# Tuning a minibinder's interface, swap by swap

The target was PTS galactitol transporter subunit IIB from Chloroflexota.

Target sequence: MYKVKIIVVCGSGVAMAMHAAFKLREALEKEKLYVHIDGTGNNELASRIGSYDMVVSNAQVTVKTDKPVFSAIPLITGVGEKELLAQIVAKVKEIQEAKNGAK

Starting binder sequence: GPLFTKKQKRELRKLLRELVREHRRKVAAVPTQVEADMAMIRMLKKAVRELKKRGFKEKQQEVFLGILAPHLDRVVLRKFEGIDNQ

A model of the two together, with the target as the first chain:
Amino acid sequence: MYKVKIIVVCGSGVAMAMHAAFKLREALEKEKLYVHIDGTGNNELASRIGSYDMVVSNAQVTVKTDKPVFSAIPLITGVGEKELLAQIVAKVKEIQEAKNGAK
Amino acid sequence: GPLFTKKQKRELRKLLRELVREHRRKVAAVPTQVEADMAMIRMLKKAVRELKKRGFKEKQQEVFLGILAPHLDRVVLRKFEGIDNQ
């Protein structure tokens, strides 16, 4: 079973990334989806993004990418949170199926 | 149709400036990045309350919060990354 890799981008630091990562892991595990989640600063994203399947960010992502990018802000504010989490869950399932089907 | 009227855009620009100014003061007053991150979370939640009080709908709140958050984040980044703006 392929483990989807999520990078959480936070400009300001650890507390914001941990909060977003906690919300993500909780929602995904409720769907029995097990993932790798790492945190990074926006200045490091360009060098690290190649190792990940998806970006979740509380900062503006300036790196050019074809990988899914989601805002972390609904996870923090609660505004639009359910809709965001549903989109992320669906995307994780899609990536997992594609990776497992490819091998 | 447009998500915001011209009047609403003007009102939200003023609110944005006021929230960012308050955030700068609060971040300046705390010694650690963890405290500044927590201040940013509290400011985002304050913004939600202000938007609801003023009658903005959920989609409008979502868009405004997406604009506000990078501004708040930059304040914390500038303080703790040692960026010198001499």

Every structure and effect described here came from computer prediction rather than measurement.

## Variant 1: M40Q + E58W + D73S

In the starting binder, the first template, M40 lay against target M16, E58 sat near target E83, and D73 touched target G11 and hydrogen-bonded to S12. The variant ranked far worse. No reliable binding pose emerged, leaving the cause open, though a polar glutamine may have suited the target's greasy methionine poorly.

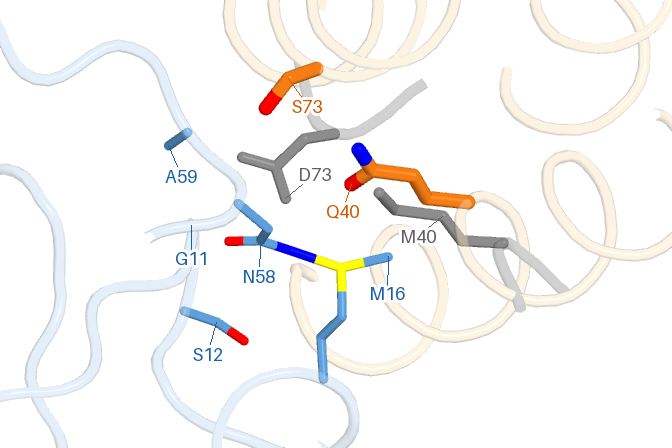
D73S and M40Q, with old side chains gray, new ones orange, and target residues, including G11, S12 and M16, blue. Only one of the repeated predictions is pictured each time, with dashes for its possible hydrogen bonds; only those that persist from model to model count as bonds in the text.

## Variant 2: M40Y + L65D + D73F

Binder M40 and D73, facing target M16 and the G11/S12 loop, were swapped along with L65, which rested on target T77 and V79. The combination was predicted to be strongly deleterious. The binder could not be placed with confidence; burying a charge at position 65 and crowding the interface with rings were both plausible causes.

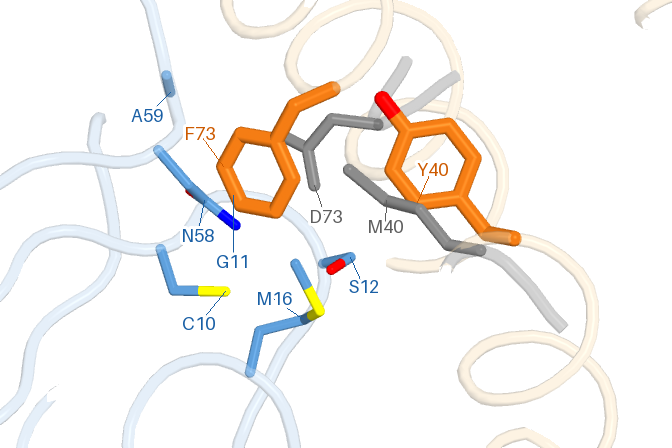
D73F and M40Y, laid onto the template's pose, near target G11, S12 and M16.

## Variant 3: D37E + E62Q + A69H

Binder D37 hydrogen-bonded to target S12 and A15, while E62 touched target V79 and A69 touched target I73. This set came out behind in the prediction. E37 bonded to the target's G13 and A15 backbone, H69 reached the backbone of target N58, and Q62 only grazed the surface. The new bonds did not explain the setback.

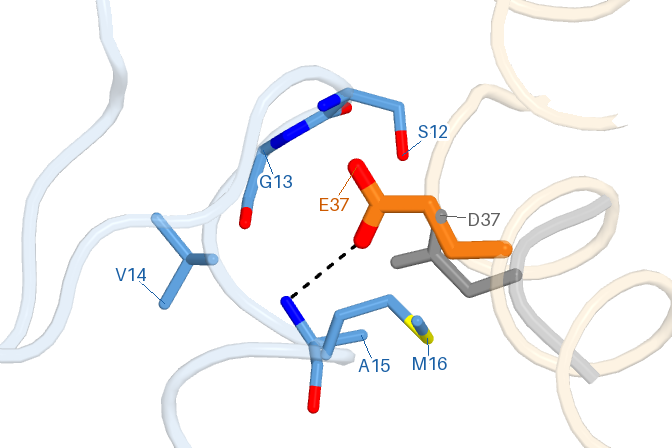
D37E beside target residues S12 through M16.

## Variant 4: Q33N + E58Q

Binder Q33 bonded to the backbone of target S12, and E58 lay near the similarly charged target E83. The pair was predicted to improve binding and became the template. N33 kept the backbone bond, Q58 hydrogen-bonded to target E83, and binder D37 gained a bond to the target's M16 backbone. Relief of charge repulsion was a likely reason, although neither swap was tested alone.

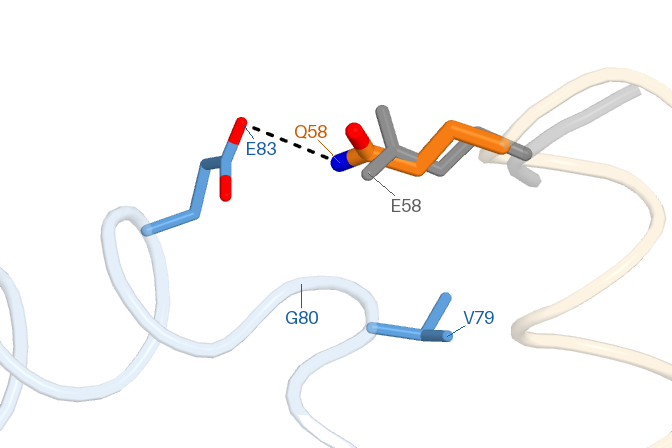
E58Q near target V79, G80 and E83.

## Variant 5: G66D + D73S

Binder G66 had no lasting contact, whereas D73 touched target G11 and bonded to S12. The swaps were predicted to be neutral, so the template stayed. D66 found no partner and S73 only brushed the loop, but binder D37 picked up a bond to target S12, perhaps in compensation.

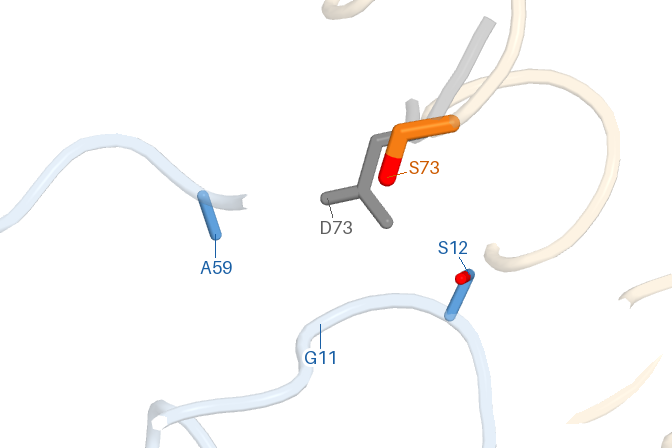
D73S beside target G11, S12 and A59.

## Variant 6: N33R + Q61M + D73E

Binder N33 and D73 both bonded to target S12, and Q61 skimmed target V79. The variant ranked about the same and was not kept. R33 and E73 bonded to the target's G11 and S12 backbone, and M61 settled against target V79. Losses elsewhere, including binder D37's bond to target M16, may have cancelled these gains.

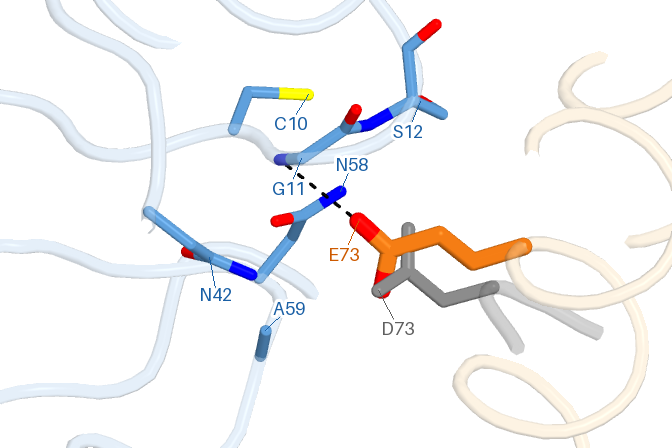
D73E near target G11, S12 and N58.

## Variant 7: V76R + L77W

Binder V76 leaned on target S12, while L77 lightly touched target G11 and S12. These swaps were predicted to impair binding. R76 still met the serine, but W77 made no stable contact, and binder N33 lost its backbone bond. The bulkier side chains may have shifted the binder against this loop.

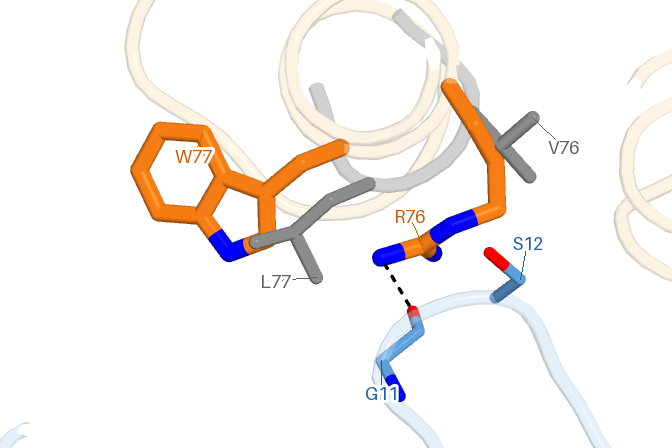
V76R and L77W beside target G11 and S12.

## Variant 8: V76A + D84I

Binder V76 contacted target S12; D84, in a binder loop, had no consistent partner. The pair came out far behind in the prediction. Neither new residue held a target contact. Alanine may have been too small at position 76, though that modest loss hardly explained so large a drop.

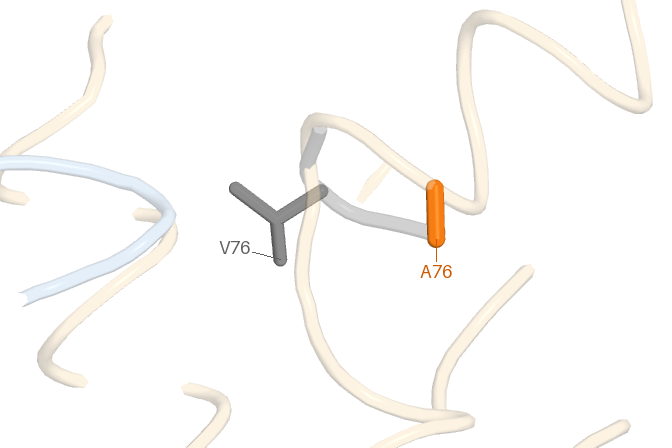
V76A, with the old binder laid onto the new pose and no target residue close enough to draw.

## Variant 9: M38L + Q58H + E62S

Binder M38 grazed target A15, Q58 bonded to target E83, and E62 lay on target V79 and G80, near E83. Together the swaps were predicted to be very harmful. L38 pressed on target A15, H58 traded the E83 bond for one to the target's G80 backbone, and S62 kept little contact. Losing the glutamine may have mattered, and removing another like charge did not rescue the set.

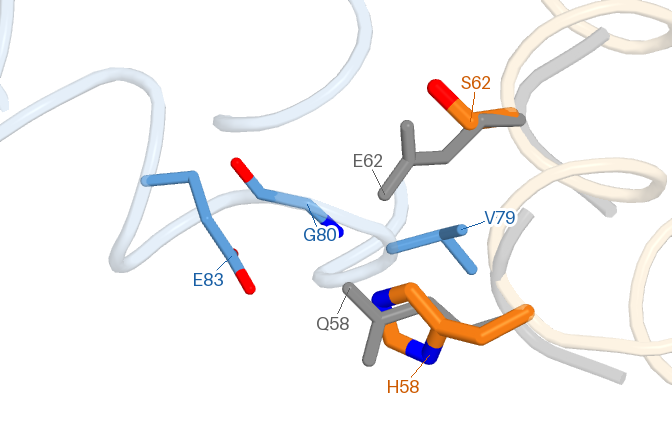
Q58H and E62S near target V79, G80 and E83.

## Variant 10: N33R + D37E + L65R

Binder N33 and D37 bonded to the target backbone at S12 and A15/M16, respectively, and L65 covered target T77 and V79. This variant ranked far worse, with no trustworthy pose. Since R33 had been tolerated in variant 6, a likelier suspect was the charged R65 facing a largely nonpolar patch.

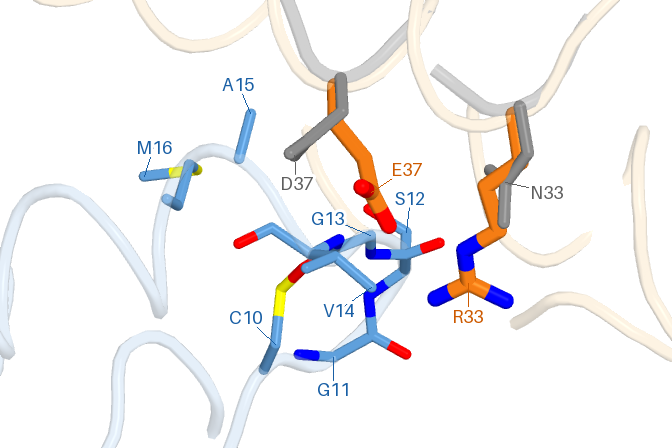
D37E and N33R, laid onto the template's pose, beside target C10 through M16.

## Variant 11: Q58L + D73T

Binder Q58 hydrogen-bonded to target E83, and D73 to target S12. Replacing both was predicted to impair binding severely. L58 merely brushed target V79 and G80, while T73 turned to target N58 and A59. Leucine's side chain cannot hydrogen-bond, and branched threonine may have fitted the loop poorly; either could have contributed.

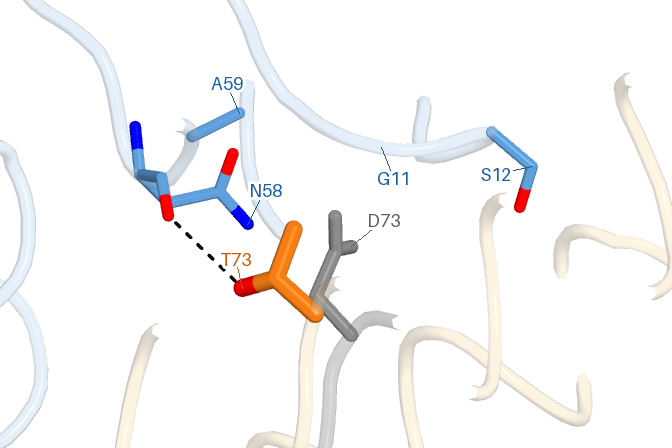
D73T among target G11, S12, N58 and A59.

## Variant 12: E62Q + L65I

Binder E62 rested on target V79 and G80, and L65 on target T77 and V79. The result ranked worse. Q62 kept its neighbours, but I65 lost target V79 and only skimmed I73 and T77. This suggested that leucine's shape mattered as well as its hydrophobicity.

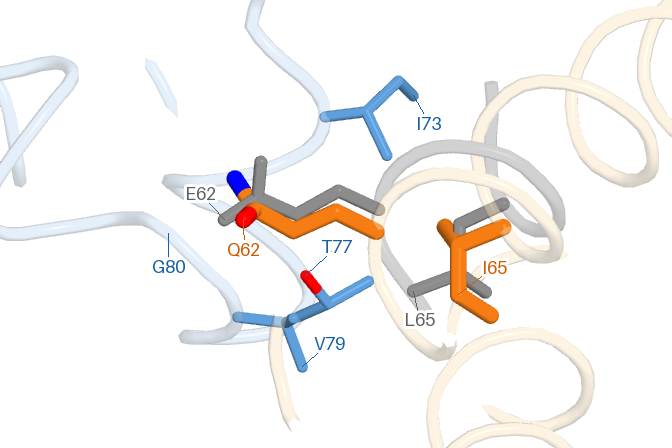
E62Q and L65I near target I73, T77, V79 and G80.

## Variant 13: G66D + A69N + D73S

Binder G66 lacked a partner, A69 touched target I73, and D73 bonded to target S12. The trio came out ahead in the prediction and became the template. N69 kept the contact with target I73 and bonded to the target's N58 backbone, while binder D37 added bonds to target S12 and G13. Variant 5 differed only in lacking A69N, so that swap made the difference in this background, probably through its new hydrogen bond.

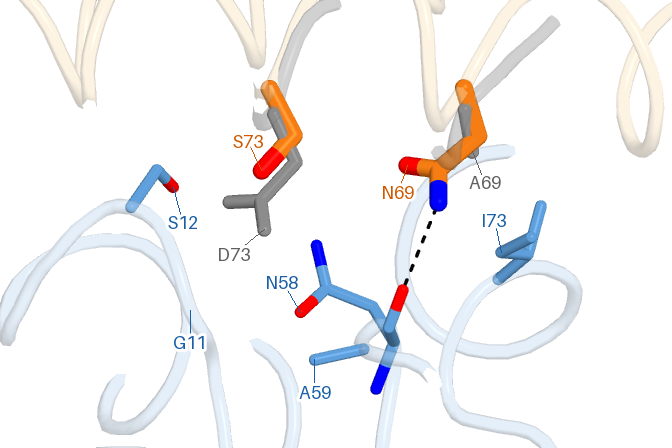
D73S and A69N near target G11, S12, N58 and I73.

## Variant 14: D37E + N69A + P70D

Binder D37 bonded to target S12, G13, A15 and M16, N69 bonded to target N58, and P70 had no regular contact. The change was predicted to be deleterious. E37 engaged the target backbone from G13 to M16 but lost S12, A69 lost the bond to target N58, and D70 grazed target A59 and Q60. Undoing the useful asparagine was a likely cause.

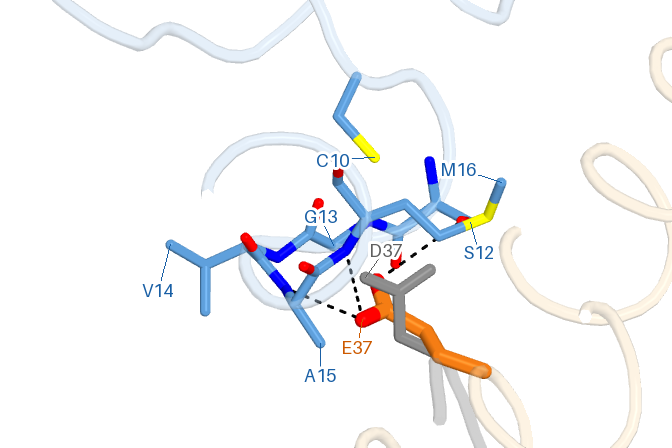
D37E beside target C10 and S12 through M16.

## Variant 15: D37S + D66V

Binder D37 gripped the target's S12 to M16 stretch, and D66 brushed target I73. The swaps were predicted to be harmless but offered no gain and were dropped. S37 bonded to the target's S12 backbone and touched A15, while V66 stayed peripheral. An acid at position 37 thus seemed dispensable here, despite its extensive bonding.

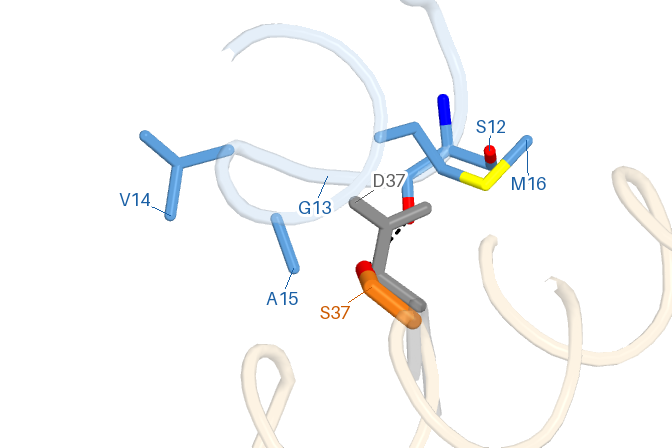
D37S next to target S12 through M16.

## Variant 16: L44Q + S73N

Binder L44 lightly touched target M16, I76 and T77, and S73 skimmed target G11 and S12. The pair ranked far worse. Q44 kept the same faint contacts and N73 bonded to target S12 and N58, but binder N33 and D37 lost bonds to the target backbone. N73 may have disturbed their fit, or glutamine may have suited its nonpolar surroundings poorly.

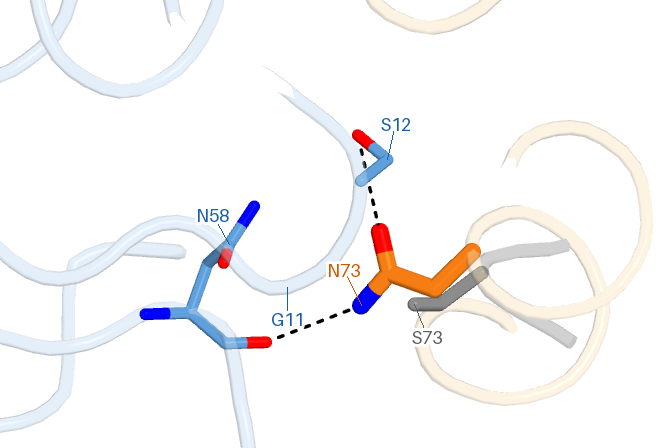
S73N beside target G11, S12 and N58.

## Variant 17: N33Q + D37E + V76I

Binder N33 and V76 both contacted target S12, and D37 bonded along the target's S12 to M16 stretch. This combination was predicted to be beneficial and became the template. Q33 and E37 preserved their predecessors' hydrogen bonds, while binder I76 only grazed the serine. Binder V34 now met target A15, S73 sat closer to target S12, and N69 gained a further bond to target N58. Because D37E had also appeared in losing variants, the gain may have reflected the combined fit.

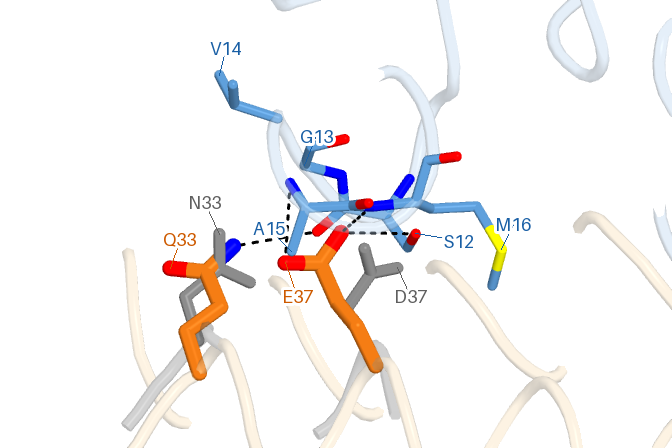
D37E and N33Q beside target S12 through M16.

## Variant 18: E37K + Q58G + D66E

Binder E37 bonded to target S12 and the nearby backbone, Q58 lightly met target V79, G80 and E83, and D66 brushed target I73. The variant fell far behind in the prediction and had no dependable pose. Backbone NH groups at the start of a helix favor hydrogen-bond acceptors, so lysine was probably a mismatch; glycine may also have weakened the binder's third helix.

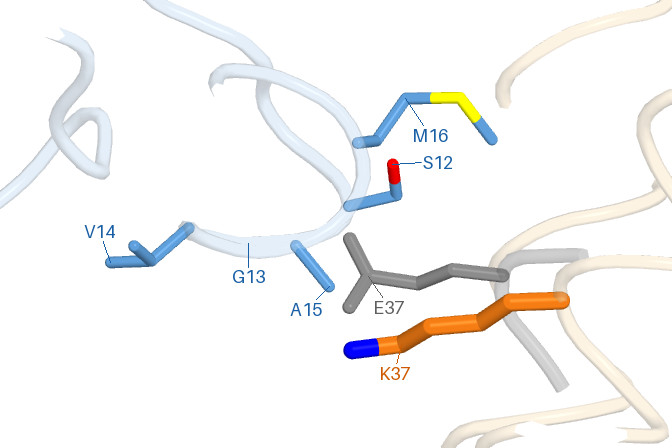
E37K near target S12 through M16.

## Variant 19: Q58W + S73K

Binder Q58 skimmed target V79, G80 and E83, while S73 nestled against target S12. These swaps were predicted to be highly harmful. No convincing pose remained to explain why, though both large side chains may have been hard to accommodate.

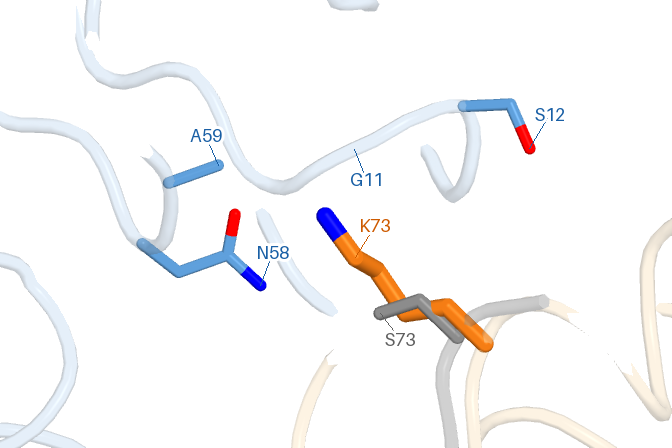
S73K near target G11, S12, N58 and A59.

## The final design and what the target favored

Variant 17 was the best design and ranked far better than the start, carrying D37E + E58Q + G66D + A69N + D73S + V76I. Position 33 had returned to glutamine.

Final binder sequence: GPLFTKKQKRELRKLLRELVREHRRKVAAVPTQVEAEMAMIRMLKKAVRELKKRGFKQKQQEVFLDILNPHLSRVILRKFEGIDNQ

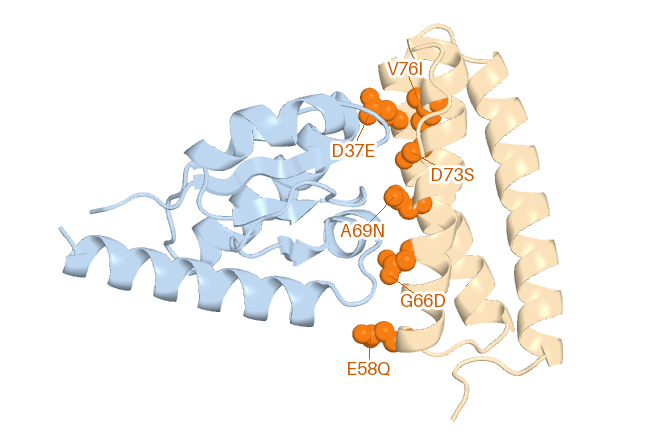
The final complex, with the target pale blue, the binder pale orange, and side chains that differ from the start as orange spheres.

Around the target's S12 loop and the helix after it, the predictions favored hydrogen-bonding binder residues: an amide at 33, an acceptor at 37 (glutamate in the best design, with aspartate and serine also workable), and a small serine at 73. The best-isolated gain was asparagine at 69, reaching target N58. Near target E83, they favored neutral glutamine at binder position 58.

The best design also retained its nonpolar contacts: binder M40 and I41 on target M16, and V48 and L65 on target T77 and V79. Valine or isoleucine suited binder position 76. The predictions disfavored variants with a charge or isoleucine at 65, glutamine at 40 or 44, lysine at 37, tryptophan at 58, or phenylalanine, lysine, threonine or asparagine at 73, though each of these came with other swaps that could share the blame.